# Fitting a nanobody to a nucleotidyltransferase domain

How does a binder grip a greasy patch surrounded by charges? The target, a nucleotidyltransferase domain-containing protein from Fusobacteriaceae, presents a largely helical surface where alanine, isoleucine and leucine lie among glutamate, aspartate and arginine. A partner must cover the nonpolar atoms without leaving charged groups stranded away from water.

Target sequence: MFGLEKRSEEELRAILILHGVEKAVIFGSRGSKKYKKTSDIDIAVFGDFTSTEINLMRWDIEESRIIYFVDLVHFEKVTDEEFKKSILEGKEFKIY

Starting nanobody: EVQLVESGGGLVQAGGSLRLSCVASGITISGDILAWYRQPPGNERDWVATIYRGRTAYADSVKGRFTVSRDNAKNTLYLQMNSLEPEDTATYYCWDIWNDIWGQGTLVTVSS

A model of the two together, with the target as the first chain:
Amino acid sequence: MFGLEKRSEEELRAILILHGVEKAVIFGSRGSKKYKKTSDIDIAVFGDFTSTEINLMRWDIEESRIIYFVDLVHFEKVTDEEFKKSILEGKEFKIY
Amino acid sequence: EVQLVESGGGLVQAGGSLRLSCVASGITISGDILAWYRQPPGNERDWVATIYRGRTAYADSVKGRFTVSRDNAKNTLYLQMNSLEPEDTATYYCWDIWNDIWGQGTLVTVSS
Repeated sequence: MFGLEKRSEEELRAILILHGVEKAVIFGSRGSKKYKKTSDIDIAVFGDFTSTEINLMRWDIEESRIIYFVDLVHFEKVTDEEFKKSILEGKEFKIY
Repeated sequence: EVQLVESGGGLVQAGGSLRLSCVASGITISGDILAWYRQPPGNERDWVATIYRGRTAYADSVKGRFTVSRDNAKNTLYLQMNSLEPEDTATYYCWDIWNDIWGQGTLVTVSS
């Protein structure tokens, strides 16, 4: 349970599945030392996507009625090993 | 005043086909993220299909058999269900995810 408002969670799930996402992880600000909320949701998507496809996902999220700020990360493009580790320790966001 | 109304359910033999309709009134659904869900007897509501603009997605259990579509002029969402199996027996619901509005459901029973 992510503590998210249900409609927004389902809208996020719908957007991701419409773009062919099969695996996603919600990771916390635990990878950040600042406690700052730079986003309400940090989510990593896994898979072979182009930067254009990732940006289209971000656009759909921005145009949505999701009430949170969403920071979407493409796991396969992450180069920082500590950041990768924090994502892999995150909680699975079930796509279906 | 705003509502979604499903129709087209009924009893059908395995291998048969049905076309479900979901008609919206009081809102225009043409640009919305829309979905079909189903609730098998005694079970939780399961995702079936989603449509948004030119994109569609389907649950693995229905891929190749079900097709979601919409007719913007009629303000209607459709689900074409082919090669029906007894496991498809459920109450089918449409959902306008964008506006968070559900229909009341239409029962589909597939007999062997």

Numbering runs sequentially along each chain and follows no antibody scheme. All structures and outcomes here are computed predictions, and real binding may differ.

Initially, the nanobody's CDR2 loop lies against target Ile17, Leu18 and His19, CDR1 meets Glu11 and Ile15, and CDR3 faces Arg7, Glu10, Glu11 and Arg65. Each variant mutates the template, meaning the best nanobody so far.

## 1. Y52F

Tyr52 in CDR2 rests on target Leu18, so what happens when it loses its hydroxyl? The predicted effect is positive, and Y52F enters the template. Phe52 touches target Leu18, Asp60 and Glu63, while target Arg65 trades a hydrogen bond with binder Asn99 for a salt bridge with binder Asp32. Perhaps the plain ring settles more easily between the helices.

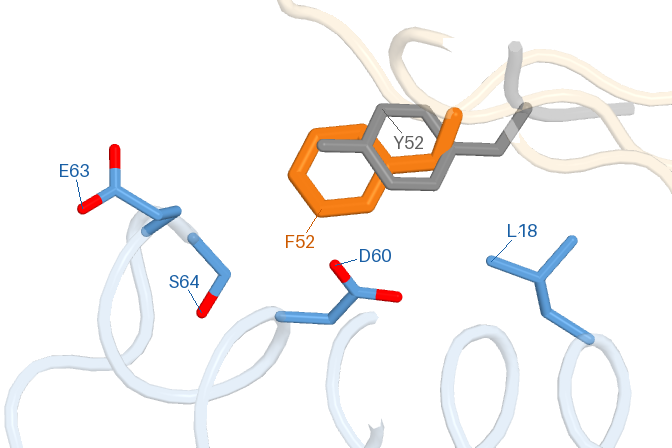
Y52F near target Leu18, Asp60 and Glu63, with the old side chain gray, the new one orange and target residues blue. Dashes in these pictures mark polar contacts in a single prediction; only those that persist from model to model count as bonds in the text.

## 2. F52I

Can isoleucine stand in for that ring against target Leu18, Asp60 and Glu63? The modelled interface deteriorates sharply. The nanobody can no longer be placed reliably, which suggests that hydrophobicity alone is insufficient here.

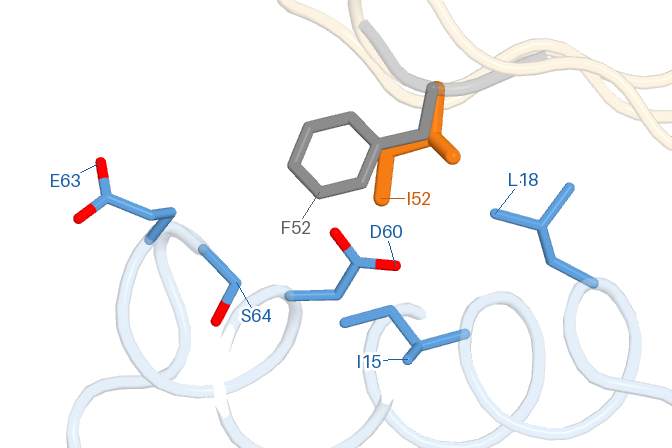
F52I beside target Leu18, Asp60 and Glu63.

## 3. W98N

Trp98 in CDR3 leans on target Arg7, Glu11 and Arg65. How does asparagine fare among these charges? The mutation is computed to be unfavorable. Asn98 hydrogen-bonds to Glu11 and still touches Arg65, but this may not make up for losing contact with Arg7.

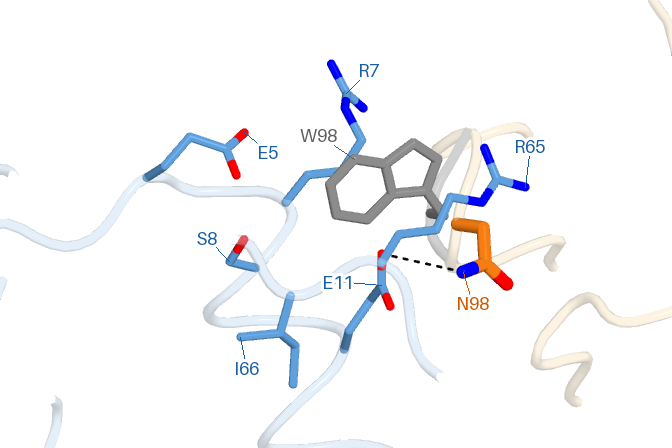
W98N among target Arg7, Glu11 and Arg65.

## 4. I33Y/I97T

Ile33 in CDR1 contacts target Glu11, Ala14 and Ile15, and Ile97 in CDR3 contacts target Glu10 and Ala14. What if they become tyrosine and threonine? By the model, this variant is far less likely to bind. No dependable arrangement emerges. Crowding at 33 or lost nonpolar surface at 97 could each be responsible.

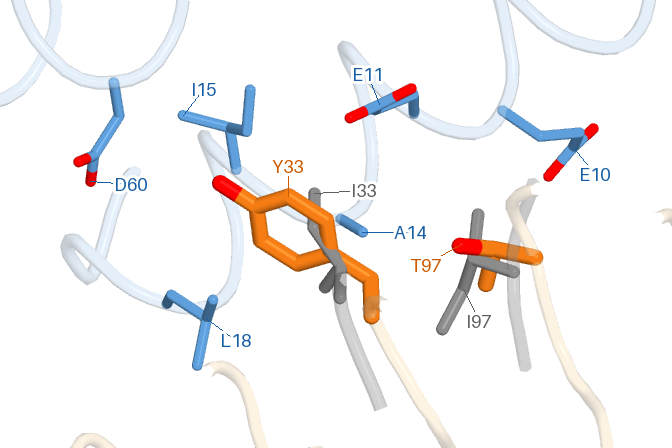
I33Y/I97T with target Glu10, Glu11, Ala14 and Ile15.

## 5. D32T

What follows when threonine replaces Asp32, the CDR1 residue paired with target Arg65? The predicted effect is negative. Thr32 only grazes the arginine, and the missing salt bridge is the likely cost.

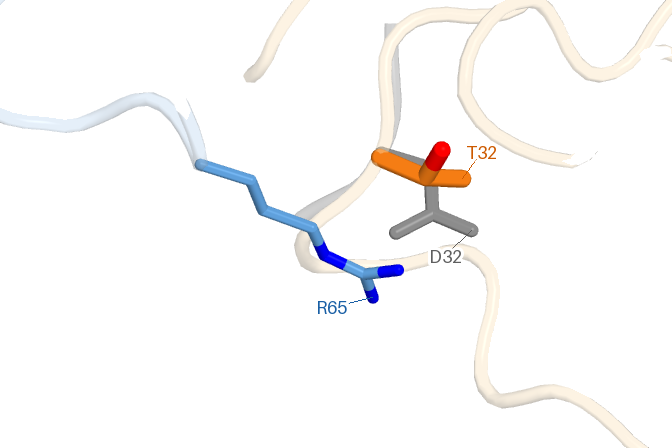
D32T next to target Arg65.

## 6. F52V

Does valine suit the place where binder Phe52 meets target Leu18, Asp60 and Glu63? The swap is computed to be strongly unfavorable. As with isoleucine, the complex is left uncertain. A short, branched side chain probably cannot reproduce the ring's reach and flat face.

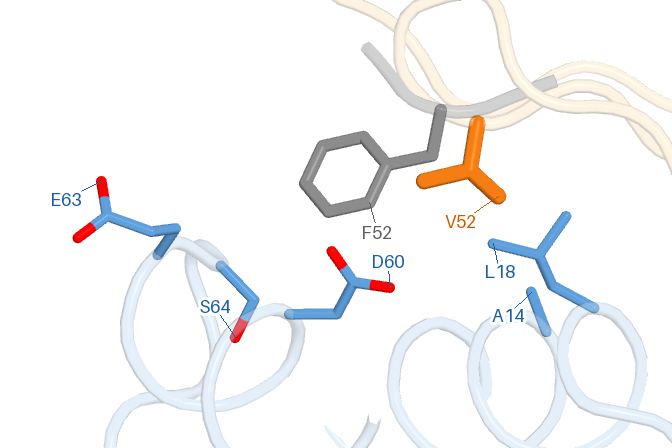
F52V near target Leu18, Asp60 and Glu63.

## 7. T50R/I97V

Thr50 in CDR2 touches target Leu18, while binder Ile97 lies against target Glu10 and Ala14. What do arginine and valine do in their places? Binding becomes much less likely by the model, which finds no trustworthy placement. A charge beside the nonpolar patch is a plausible cause, although the shorter side chain at 97 may contribute.

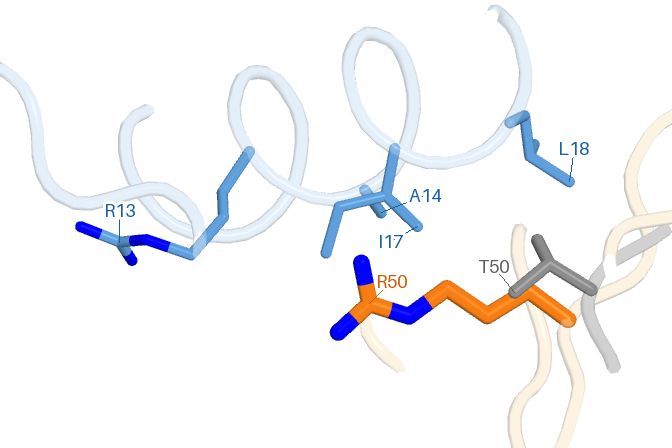
T50R with target Arg13, Ala14, Ile17 and Leu18.

## 8. T50F

And if binder Thr50, with its contact to target Leu18, becomes phenylalanine? The modelled interface improves, so T50F joins Y52F in the template. The ring spreads across target Ala14, Ile17 and Leu18, probably burying more nonpolar surface. Hydrogen bonds form from binder Tyr37 to target Glu10 and from the binder's Ile97 backbone to target Arg7, although salt bridges from binder Asp32 and Arg55 are lost.

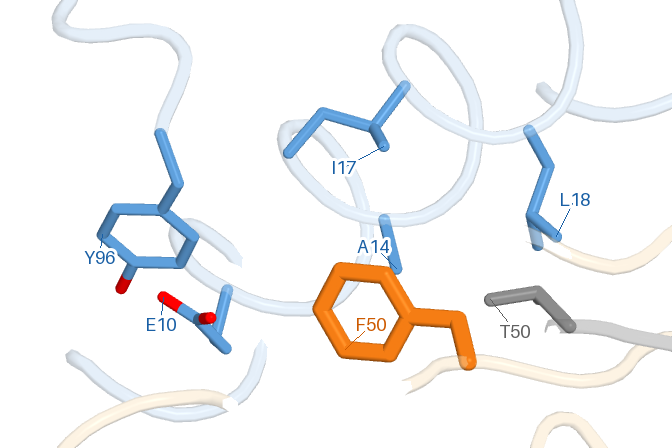
T50F beside target Ala14, Ile17 and Leu18.

## 9. I33N/D100Q

Binder Ile33 now sits on target Glu11 and Ile15, and Asp100 in CDR3 touches target Arg7. How are amide side chains received at both positions? The predicted effect is strongly negative. Without a credible complex to inspect, we can only suspect the loss of nonpolar contact at 33, of negative charge near Arg7, or both.

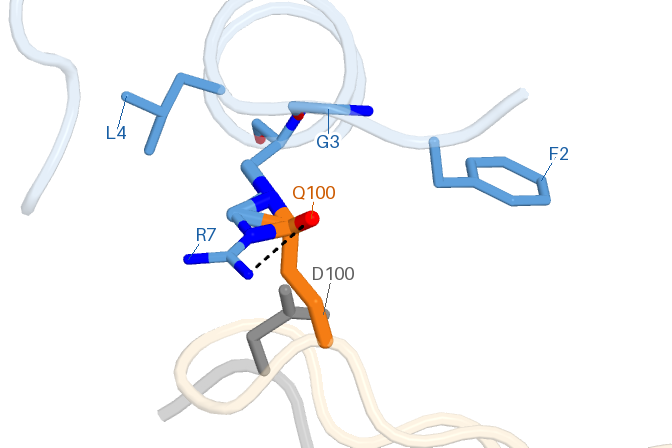
D100Q near target Phe2, Leu4 and Arg7.

## 10. R55D/A57E

In CDR2, Arg55 lies along target Leu18 and His19, and Ala57 along Ile17 and Leu18. What comes of making both acidic? The pair is computed to be highly unfavorable. Asp55 scarcely reaches Leu18, while Glu57 remains against Ile17 and Leu18. Lost packing and a carboxylate pressed against hydrocarbon may both matter.

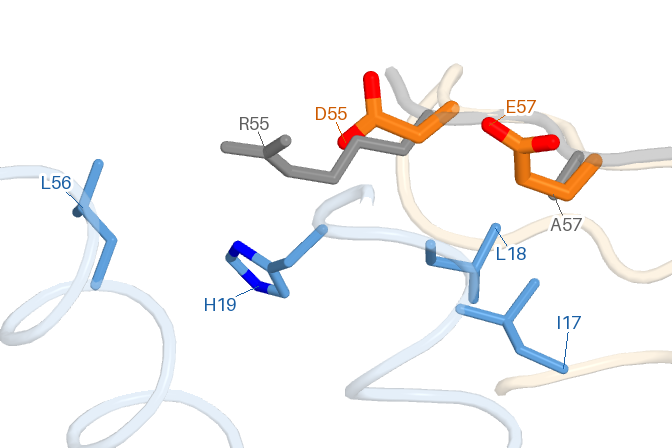
R55D/A57E with target Ile17, Leu18 and His19.

## 11. R55W

Could tryptophan take over from binder Arg55 on target Leu18 and His19? The model makes this variant far less likely to bind. Its position on the target is unresolved, so contacts offer no explanation. Possibly a rigid ring cannot fit where a flexible chain does.

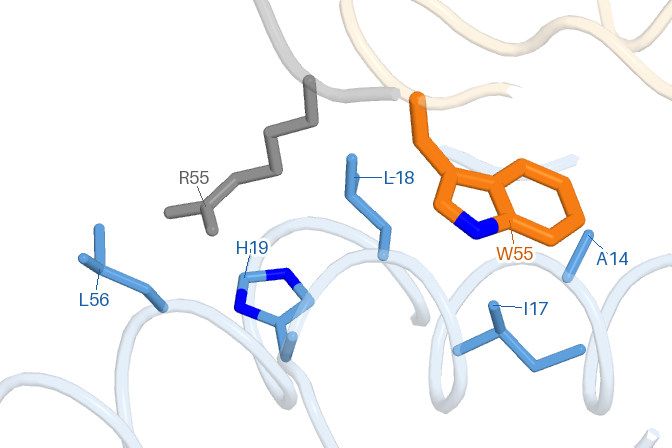
R55W near target Leu18, His19 and Leu56.

## 12. R53K/W98G

Arg53 in CDR2 forms a salt bridge with target Asp60, while binder Trp98 hydrogen-bonds to target Glu11 and touches Arg65. What happens with lysine and glycine instead? The combination is computed to be favorable, and both mutations enter the template.

Lys53 pairs with target Asp60 and Glu63, and the Gly98 backbone hydrogen-bonds to target Arg7 and Glu11. Binder Asp32 regains its salt bridge, though binder Ile97 loses its backbone bond. Glycine may let the loop approach more closely, but this variant alone cannot divide the credit.

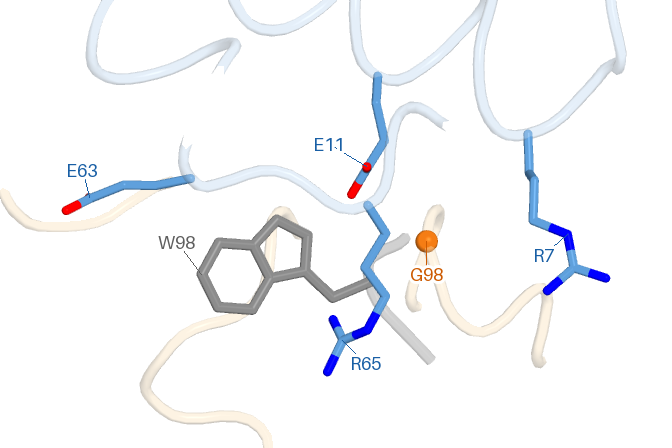
W98G among target Arg7, Glu11 and Arg65.

## 13. D32Q/G98D

Binder Asp32 pairs with target Arg65, and binder Gly98 bonds to target Arg7 and Glu11. What if 32 becomes glutamine and the aspartate moves to 98? The modelled interface deteriorates. Gln32 makes no lasting contact, and Asp98 sits near the similarly charged Glu11, so an attraction has probably been exchanged for a repulsion.

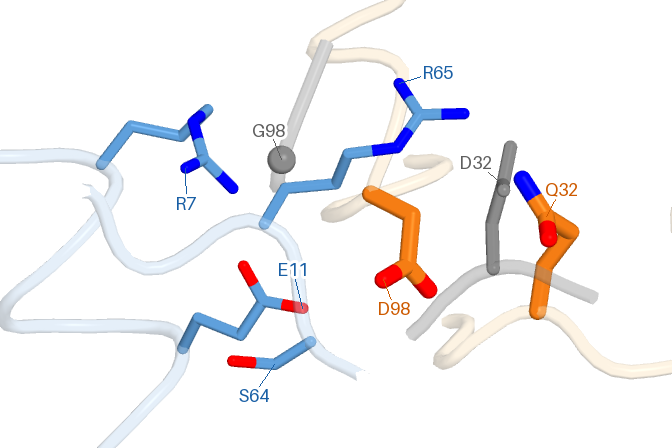
D32Q/G98D with target Arg7, Glu11 and Arg65.

## 14. F50T

Binder Phe50 now covers target Ala14, Ile17, Leu18 and Tyr96. How does the original threonine do in this setting? Its predicted effect is negative. Thr50 reaches only Leu18, and the links from binder Lys53 to target Asp60 and binder Gly98 to target Arg7 disappear. The ring seems to help seat the wider interface.

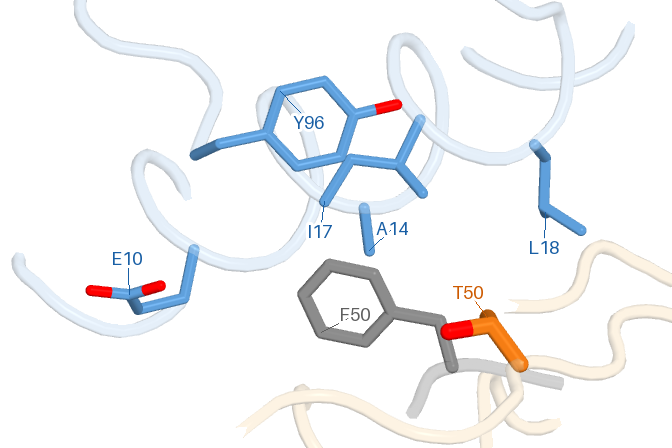
F50T beside target Ala14, Ile17, Leu18 and Tyr96.

## 15. F52V

In the present template, binder Phe52 rests on target Asp60. Does valine behave differently here than before? Again, the modelled interface deteriorates greatly. Val52 touches target Leu18 instead, while binder Asp32 loses its salt bridge and binder Phe50 leaves target Tyr96. The ring at 52 may position the loops in ways its own contacts understate.

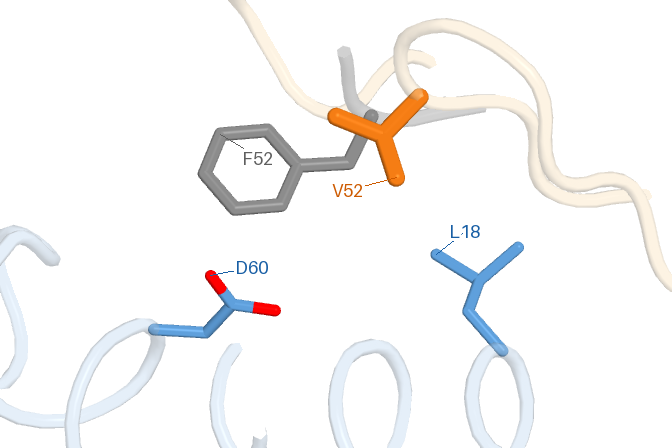
F52V with target Leu18 and Asp60.

## 16. F50T/G98W

What if binder Phe50, on the nonpolar patch, and binder Gly98, bonded to target Arg7 and Glu11, revert together? This is computed to be very unfavorable. Thr50 keeps only target Leu18, and Trp98 leans on target Arg7, Glu11 and Arg65 without glycine's backbone bonds. The setback exceeds that of F50T alone, suggesting that Gly98 makes its own contribution.

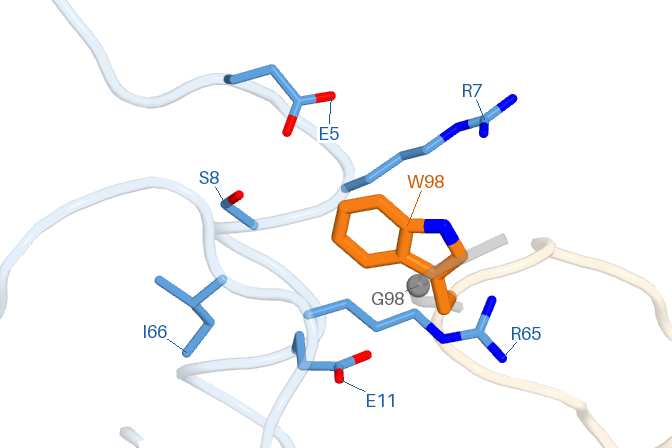
G98W among target Arg7, Glu11 and Arg65.

## 17. I33R

Binder Ile33 touches both the acidic Glu11 and the nonpolar Ile15 of the target. Does arginine belong between them? The predicted effect is severely negative, and no convincing docking remains. Any attraction to Glu11 is presumably outweighed by the difficulty of housing a long, charged chain against the helix.

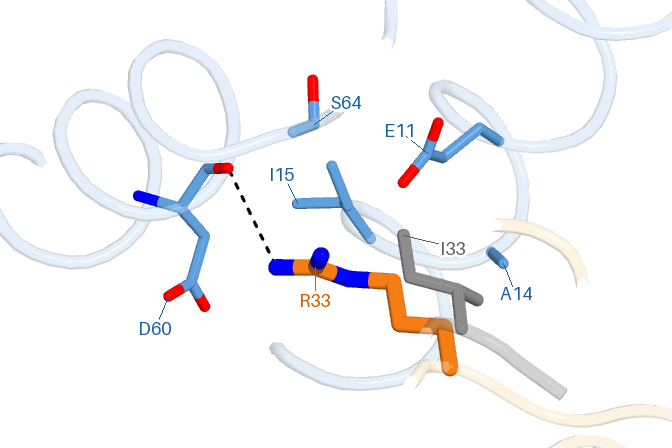
I33R near target Glu11, Ala14 and Ile15.

## 18. I33V

What about valine in place of binder Ile33, against the same target Glu11 and Ile15? The predicted effect is roughly neutral, and the template keeps isoleucine. Val33 preserves both contacts. Elsewhere, binder Phe52 gains target Ile15 and binder Gly98 loses its bond to Glu11. A compact, branched hydrocarbon appears sufficient at 33.

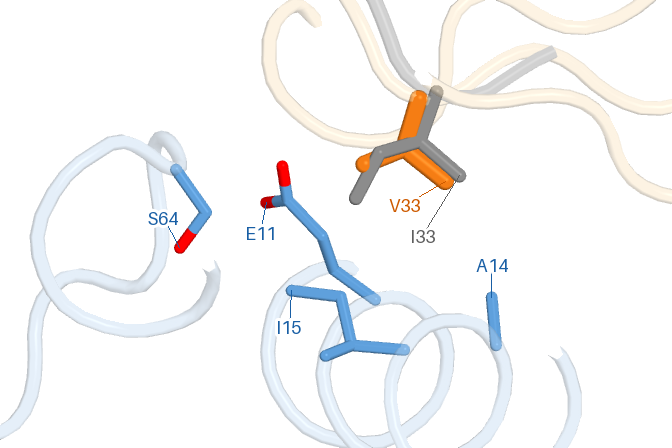
I33V beside target Glu11, Ala14 and Ile15.

## 19. F50W

With binder Phe50 spanning target Ala14, Ile17, Leu18 and Tyr96, what does the larger tryptophan bring? By the model, the nanobody is much less likely to bind. Trp50 keeps those partners and adds target Arg13, but binder Trp47 and Ala57 lose target Ile17, and binder Gly98 loses its bond to target Arg7. The extra bulk probably pushes its neighbors off the surface.

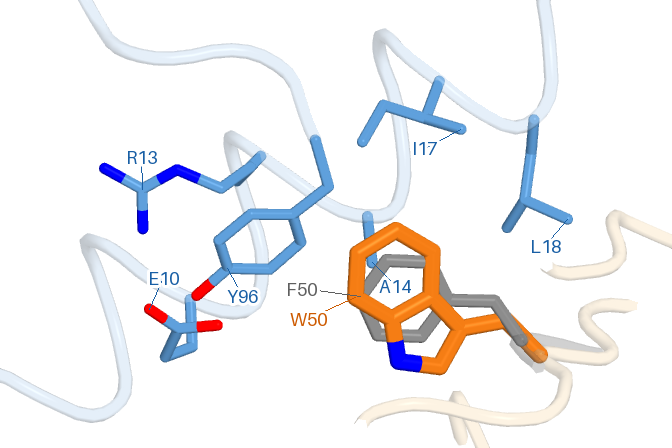
F50W with target Arg13, Ala14, Ile17, Leu18 and Tyr96.

## What this target asks of a binder

The best design is variant 12, carrying T50F/Y52F/R53K/W98G. Its interface is predicted with confidence and computed to be far more favorable than the starting one.

Its sequence: EVQLVESGGGLVQAGGSLRLSCVASGITISGDILAWYRQPPGNERDWVAFIFKGRTAYADSVKGRFTVSRDNAKNTLYLQMNSLEPEDTATYYCWDIGNDIWGQGTLVTVSS

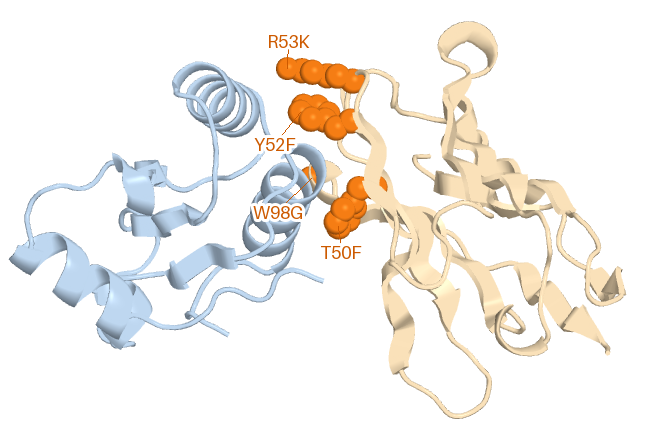
The final complex, with the target pale blue, the binder pale orange and side chains that differ from the start as orange spheres.

At the center, the predictions favor nonpolar side chains of a particular size. Phenylalanine at binder position 50 covers target Ala14, Ile17, Leu18 and Tyr96, flanked by the binder's Ala57, Arg55 and framework Trp47. Binder position 52 also does best with phenylalanine, while 33 accepts isoleucine or valine.

Around the rim, they favor complementary polar groups: binder Asp32 opposite target Arg65, binder Lys53 opposite target Asp60 and Glu63, and glycine at 98 offering its backbone to target Arg7 and Glu11. The benefit of lysine is less certain, since it is never tested alone. Binder Tyr37, Ile97 and Asp100 also line this rim, with their individual contributions unresolved.

The predictions argue against branched aliphatic residues at 52, tryptophan at 50 or 55, arginine at 33 and removal of the charge at 32. Paired mutations add more tentative warnings against new charges on the nonpolar patch and an acid beside target Glu11. A side chain that touches more of the target can still worsen the modelled interface, so judge each mutation by what happens to its neighbors as well.